Interviewer: The target is a DNA-binding protein from Streptomyces, and the binder is a nanobody, numbered sequentially rather than by an antibody scheme.

Target sequence: MHDQRRSQLLRGVLDLCLLALIGERPRYGYEFVEALTESGLDLVSEGSIYPLLARMERGGLVDSYRAPSAAGGAPRKYYRLTDAGAAELAAGRATWGTFTVAVTRTLEGQGGAQNSDAGDTGARHDTAGDQ

Starting nanobody: QLQLVESGGGLVQPGGSLRLSCAASGFTISSSSMAWVRQPHGKGLEYIATIFPGSNDTWYSDSVKGRFTISRDNAKNTLYLQMNSLKPEDTAMYYCAKTKHNEGPNGDDDYKGQGTQVTVSS

A model of the two together, with the target as the first chain:
Amino acid sequence: MHDQRRSQLLRGVLDLCLLALIGERPRYGYEFVEALTESGLDLVSEGSIYPLLARMERGGLVDSYRAPSAAGGAPRKYYRLTDAGAAELAAGRATWGTFTVAVTRTLEGQGGAQNSDAGDTGARHDTAGDQ
Amino acid sequence: QLQLVESGGGLVQPGGSLRLSCAASGFTISSSSMAWVRQPHGKGLEYIATIFPGSNDTWYSDSVKGRFTISRDNAKNTLYLQMNSLKPEDTAMYYCAKTKHNEGPNGDDDYKGQGTQVTVSS
Repeated sequence: MHDQRRSQLLRGVLDLCLLALIGERPRYGYEFVEALTESGLDLVSEGSIYPLLARMERGGLVDSYRAPSAAGGAPRKYYRLTDAGAAELAAGRATWGTFTVAVTRTLEGQGGAQNSDAGDTGARHDTAGDQ
Repeated sequence: QLQLVESGGGLVQPGGSLRLSCAASGFTISSSSMAWVRQPHGKGLEYIATIFPGSNDTWYSDSVKGRFTISRDNAKNTLYLQMNSLKPEDTAMYYCAKTKHNEGPNGDDDYKGQGTQVTVSS
């Protein structure tokens, strides 16, 4: 109920966010959750990233490798960007830039809302109607 | 509520086999990292096998690789550990674990069941 609107918006851009995070450095699943939370993009379900990561791996945008955990447990599965992933990230950033400008213009630039300001009713100055 | 219930432990001779089961409820095991973790008496936890979410990728510690097999049955929401060629060194309490991060065990934050004892003795 509370963050449903935000969740819907995030769903449309989460794969780009994940690519950007991987582009900074290789990461494993927990690090995505931490980074998204720090950016104010809290996930409703922490498991929601894994189908996206799997799809990006199948599509050749990322690949994965295992590395030892410092804590001595099971190895962690890291994701890293391929050349195709880097190209997709660059294109995604460009598209996002133009898309957000267009959305912002639409949300703010509706001329009708500016012209219907209550202040224009102050032109109800009449010349002789008083009375 | 989340529950993990291990079973299948027991006393077995060296060279024997056991199959452990972990019945899960309150979540779907196929969307979580699931692990088997063992603890010999008076010693620390050892992560021995992991199965990763979204695929059937697995990992095994060197101590059990080639002898133990982790698997899951999504229809029964149950995790398994097939243990073959058991050695006295495999004697431990065995726990089924779900990681809080959905990607392999990460220490103290993992949710574990009550465990099932495996004793390998001549």

Where do they meet?

Designer: At a target surface combining helix residues such as Tyr30, Glu46 and Tyr50, the basic strand residues Arg66, Arg76 and Lys77, and a loop through Gly73, Ala74 and Pro75. All structures and binding outcomes here are computed, not measured.

Interviewer: Each step builds on the reference, the best design so far. How does binding shift, if at all, with Asn102→Gly?

Designer: It isn't predicted to shift. Asn102, in the nanobody's third binding loop, rests against target Tyr50, whereas glycine only grazes target Ala74. The pose moves, and binder Tyr47 leaves target Gly73. The asparagine seems dispensable, but the starting design remains the reference.

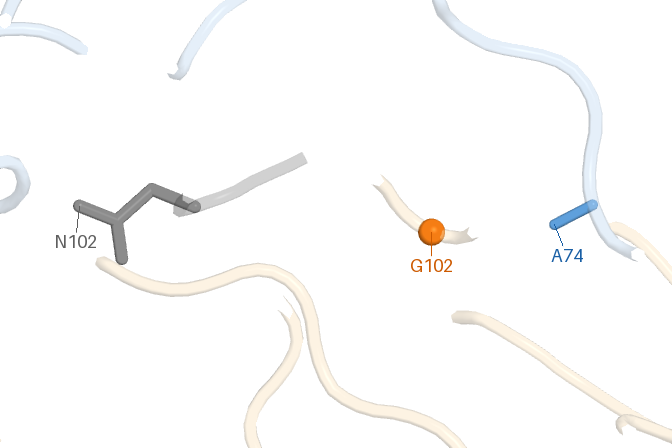
Asn102→Gly near target Ala74, with the old binder laid onto the new pose, the old side chain gray, the new orange and the target blue. In every panel, a dashed line is a polar contact in that particular model; only those that persist from model to model count as bonds in the text.

Interviewer: Is His101→Glu better, worse or a tie?

Designer: Better, in the prediction. Histidine lies against target Tyr30, while glutamate lightly brushes target Tyr28, Tyr30, Tyr50, Arg76 and Lys77. No firm contact explains the gain, though a negative charge plausibly suits those basic neighbours. Glu101 is carried forward.

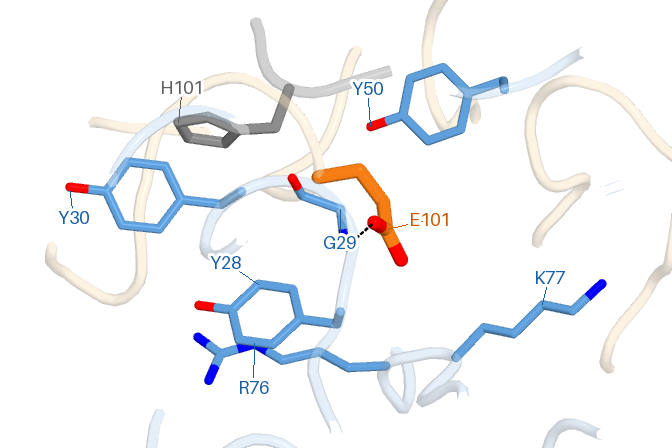
His101→Glu among target Tyr28, Tyr30, Tyr50, Arg76 and Lys77.

Interviewer: True or false: Thr50→Gly/Gly104→Phe changes binding very little.

Designer: False; predicted binding deteriorates. Binder position 50 loses its contact with target Ala74. Gly104 skims target Tyr28, Tyr30 and Arg76, but phenylalanine finds no lasting partner. Binder Tyr47 and Trp59 also lose target Ala74 and Arg66, respectively. This step cannot separate the substitutions, and neither is kept.

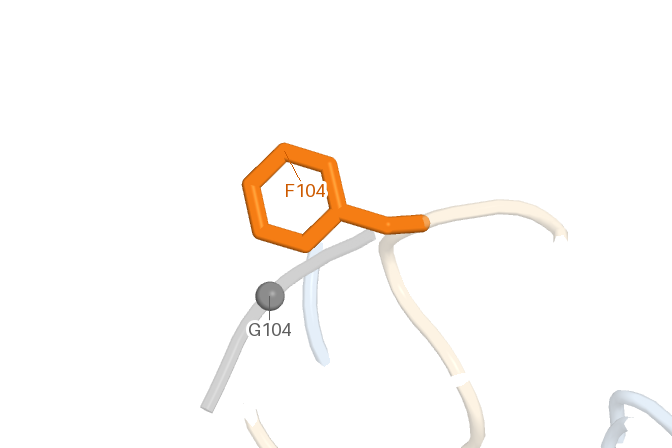
Gly104→Phe, with the old binder laid onto the new pose and no target residue close enough to draw.

Interviewer: Which way, if any, does Gly104→Glu alone move binding?

Designer: Downward, as modelled. Glutamate also gives up glycine's light contacts and forms no stable replacement. This position may need glycine's small size or backbone freedom, so it stays.

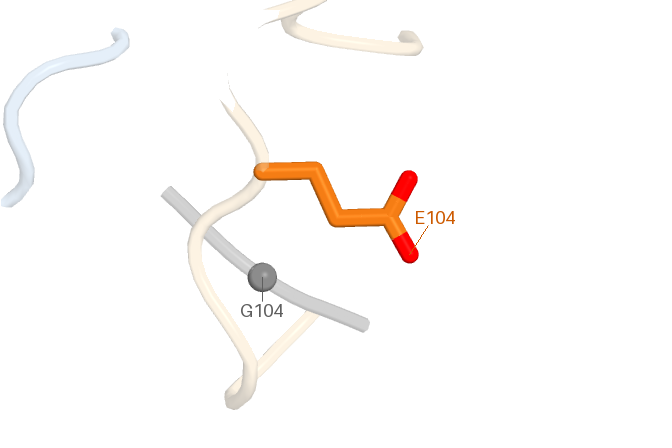
Gly104→Glu, with the old binder laid onto the new pose and no target residue within drawing range.

Interviewer: How would you tag Thr58→Tyr: better, worse or tie?

Designer: Worse, by prediction. Thr58 hydrogen-bonds through its backbone to target Arg66, and with tyrosine the nanobody cannot be placed reliably. Tyrosine has the same backbone atoms, so its bulky ring may be disturbing the local fit.

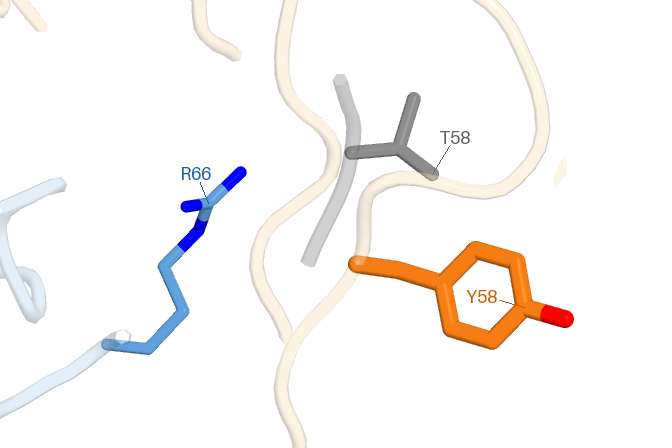
Thr58→Tyr beside target Arg66.

Interviewer: Thr58→Lys/Pro105→Tyr leaves binding much the same. True or false?

Designer: False; computed binding deteriorates sharply. The reference has that backbone bond, plus glancing contacts from Pro105 to target Tyr28 and Arg76, while the variant has no dependable pose. Lysine might repel target Arg66, or losing proline might loosen the loop, but neither effect is isolated.

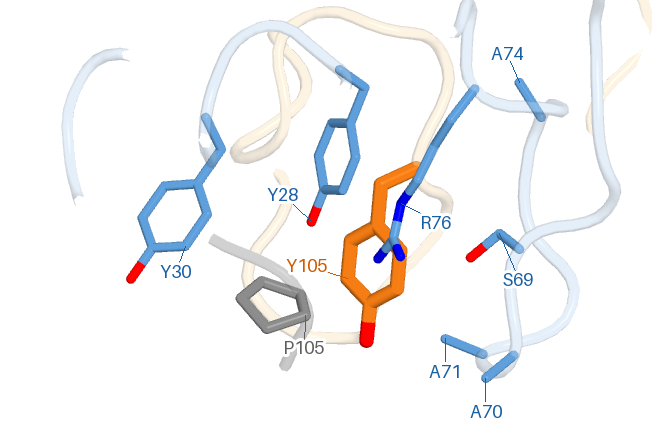
Pro105→Tyr, laid onto the earlier design's pose, near target Tyr28, Tyr30, Ala74 and Arg76.

Interviewer: Does binding shift with Gly54→Pro?

Designer: It is predicted to shift far downward. Gly54, in the second binding loop, sits at the edge of contact with target Tyr50 and Ala54. With proline, no convincing arrangement emerges. Its ring restricts the backbone, perhaps forbidding a turn that glycine allows.

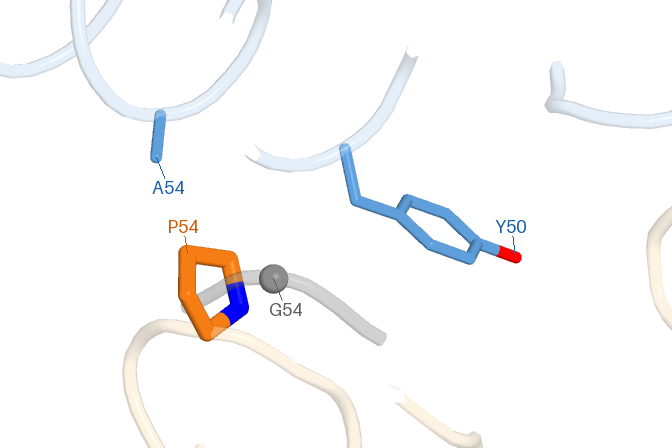
Gly54→Pro beside target Tyr50 and Ala54.

Interviewer: Better, worse or tie for Ser33→Pro?

Designer: Far better, the prediction says. Ser33, in the first binding loop, has no consistent target contact, whereas proline settles against target Tyr50. The pose shifts: binder Phe52 also meets Tyr50, binder Lys98 forms a salt bridge with target Glu46, and Glu101 leans on target Tyr28. Binder Tyr47 loses target Gly73, and Thr58 loses its backbone bond. Proline's ring suits an aromatic face, which may favor the new seating. This becomes the reference.

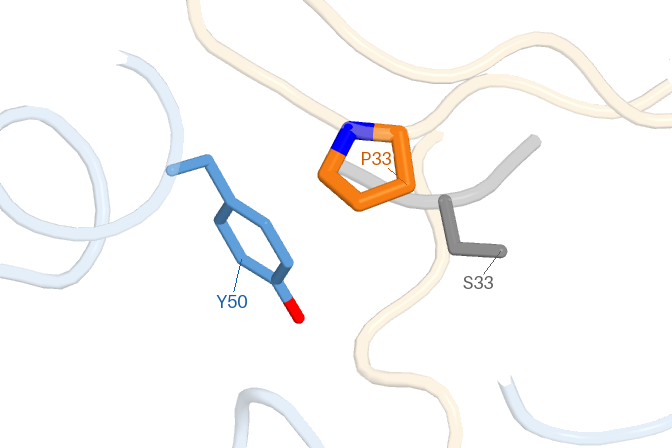
Ser33→Pro beside target Tyr50.

Interviewer: True or false: Lys100→Arg/Glu103→Tyr makes little difference.

Designer: False; predicted binding improves. Lys100 only brushes target Tyr30, Glu46 and Tyr50, but arginine lies against Tyr30, hydrogen-bonds to it and forms a salt bridge with Glu46. Glu103 has no stable partner in this pose, while tyrosine spreads across target Gly73, Ala74, Pro75 and Arg76. In exchange, binder Phe52 loses target Tyr50, Glu101 loses a hydrogen bond to it, and Asn102 leaves target Tyr30. Both new side chains offer broad, flat surfaces, and either could account for the gain. Both are kept.

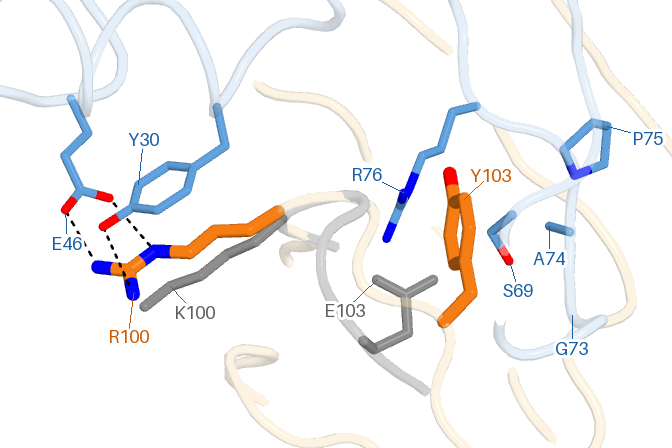
Lys100→Arg/Glu103→Tyr with target Tyr30, Glu46 and Gly73 through Arg76.

Interviewer: How does binding respond to Glu101→Ile?

Designer: It falls steeply in the model. Glu101 now nestles against target Tyr28 and Arg76, with a backbone hydrogen bond to Arg76 and a hydrogen bond to the backbone of target Lys77. Isoleucine holds none of these. The pose moves, parting Arg100 from target Tyr30's surface and Tyr103 from target Gly73. Binder Phe52 regains target Tyr50, Gly104 bonds to target Arg76, and Asp57 escapes the like charge of target Glu57, but that doesn't compensate. Glutamate's polar contacts probably anchor the loop.

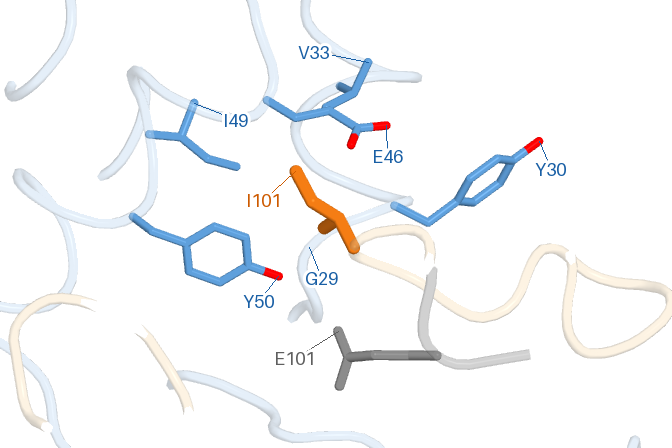
Glu101→Ile, with the old binder laid onto the new pose, near target Tyr30, Glu46 and Tyr50.

Interviewer: Which tag fits Trp59→Tyr: better, worse or tie?

Designer: Far worse, as computed. Tryptophan covers target Arg66, Ala74 and Pro75; tyrosine keeps Arg66 and Pro75 but misses Ala74. The larger ring system seems to matter, although so small a contact change hardly explains the whole drop.

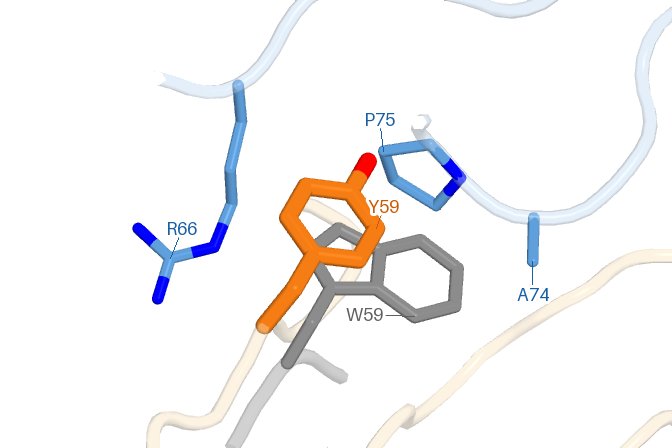
Trp59→Tyr with target Arg66, Ala74 and Pro75.

Interviewer: True or false: Arg100→Leu hardly alters binding.

Designer: True, according to the prediction. The salt bridge to target Glu46 goes, but leucine fits against target Tyr30, Glu46 and Tyr50, and its backbone hydrogen-bonds to Tyr50 and to Tyr30's backbone. Binder Phe52 and Asn102 recover target Tyr50 and Tyr30, respectively. These contacts apparently make up for the charge pair. With a tie, Arg100 stays.

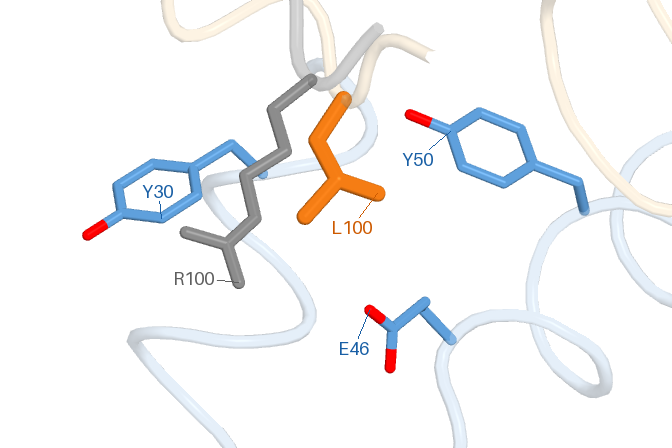
Arg100→Leu among target Tyr30, Glu46 and Tyr50.

Interviewer: What shift, if any, comes with Pro53→Gly/Tyr103→Asn?

Designer: A downward one is predicted. Pro53 presses on target Tyr50, while glycine merely skims it and target Lys77 and Tyr79. Asparagine trades Tyr103's broad coverage for faint contact with target Ala71 and Ala74. Binder Ser55 and Thr58 gain hydrogen bonds to target Lys77 and Arg66, respectively. However, Asp57 no longer lies against Lys77, Glu101 loses its bond there, and Trp59 leaves Arg66. Both substitutions remove surface, so either may be responsible.

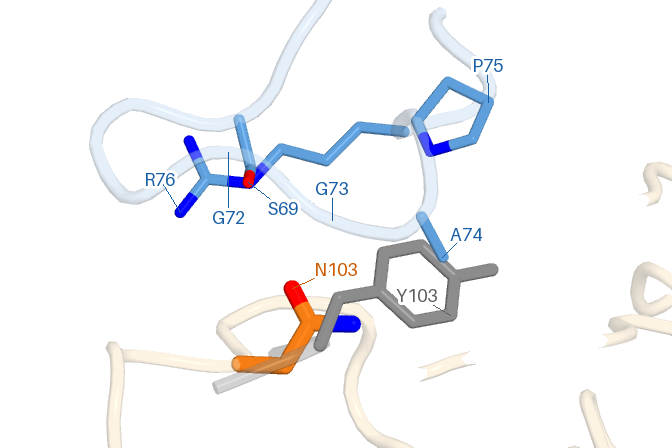
Tyr103→Asn near target Ser69 and Gly72 through Arg76.

Interviewer: Would you call Ser31→Asp better, worse or a tie?

Designer: A predicted tie. Both side chains rest on target Pro51, and the added charge finds no evident partner. The reference keeps serine.

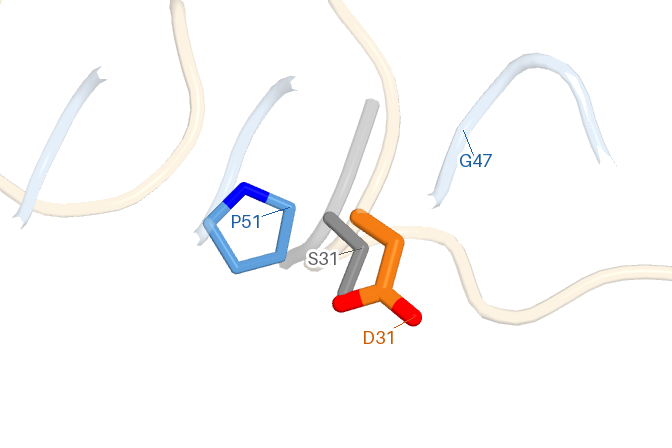
Ser31→Asp beside target Gly47 and Pro51.

Interviewer: Asp57→Trp has little effect on binding: true or false?

Designer: False; modelled binding deteriorates greatly. Despite sitting near target Glu57, binder Asp57 forms salt bridges with target Arg66 and Lys77 and lies along the lysine. Tryptophan leaves the pose uncertain, probably through lost charge, added bulk or both.

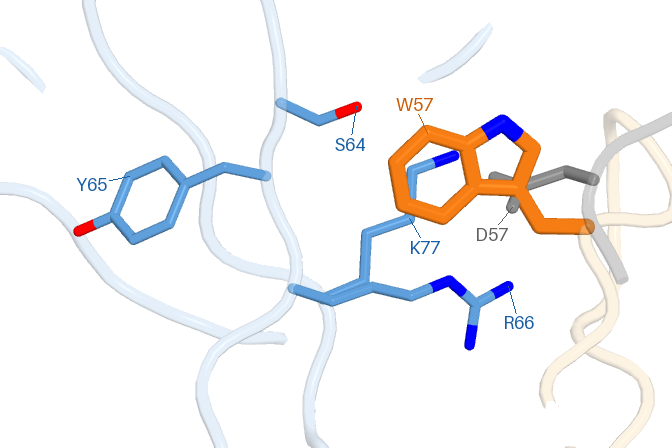
Asp57→Trp with target Ser64, Tyr65, Arg66 and Lys77.

Interviewer: Can you tell me how binding moves with Asp57→Gln/Asn102→Phe?

Designer: Far downward, in the prediction. Neutral glutamine cannot form Asp57's salt bridges, and phenylalanine replaces an asparagine that only grazes target Ser69, Ala71 and Arg76. No trustworthy pose results. Lost charge would fit both variants at position 57, but the phenylalanine may contribute.

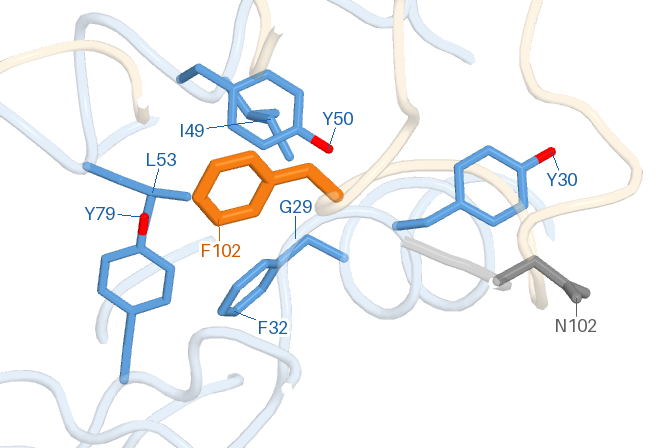
Asn102→Phe, laid onto the earlier design's pose, near target Tyr30, Phe32, Tyr50 and Tyr79.

Interviewer: Which design comes out best overall?

Designer: The one carrying Ser33→Pro/Lys100→Arg/His101→Glu/Glu103→Tyr. It is predicted to bind far better than the start, with a confidently modelled interface.

Its sequence: QLQLVESGGGLVQPGGSLRLSCAASGFTISSSPMAWVRQPHGKGLEYIATIFPGSNDTWYSDSVKGRFTISRDNAKNTLYLQMNSLKPEDTAMYYCAKTRENYGPNGDDDYKGQGTQVTVSS

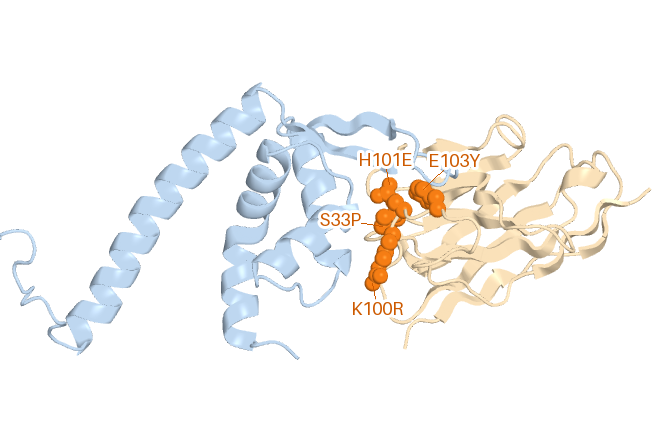
The final complex, with the target pale blue, the binder pale orange and side chains that differ from the start as orange spheres.

Interviewer: So what does this target want from a binder?

Designer: The predictions favor acidic side chains at binder positions 57 and 101, facing the target's Arg66, Arg76 and Lys77. They also favor rings: Pro33 and probably Pro53 against target Tyr50, and Trp59 and probably Tyr103 over the target loop around Ala74 and Pro75. Positions 53 and 103 change only in pairs, so they are less certain. Binder position 100 accepts arginine or leucine against target Tyr30 and Glu46, and position 31 accepts serine or aspartate.

They argue against shrinking Trp59 to tyrosine, replacing either key acid with a hydrophobic residue, enlarging Thr58, stiffening Gly54 with proline, or giving position 104 a large side chain.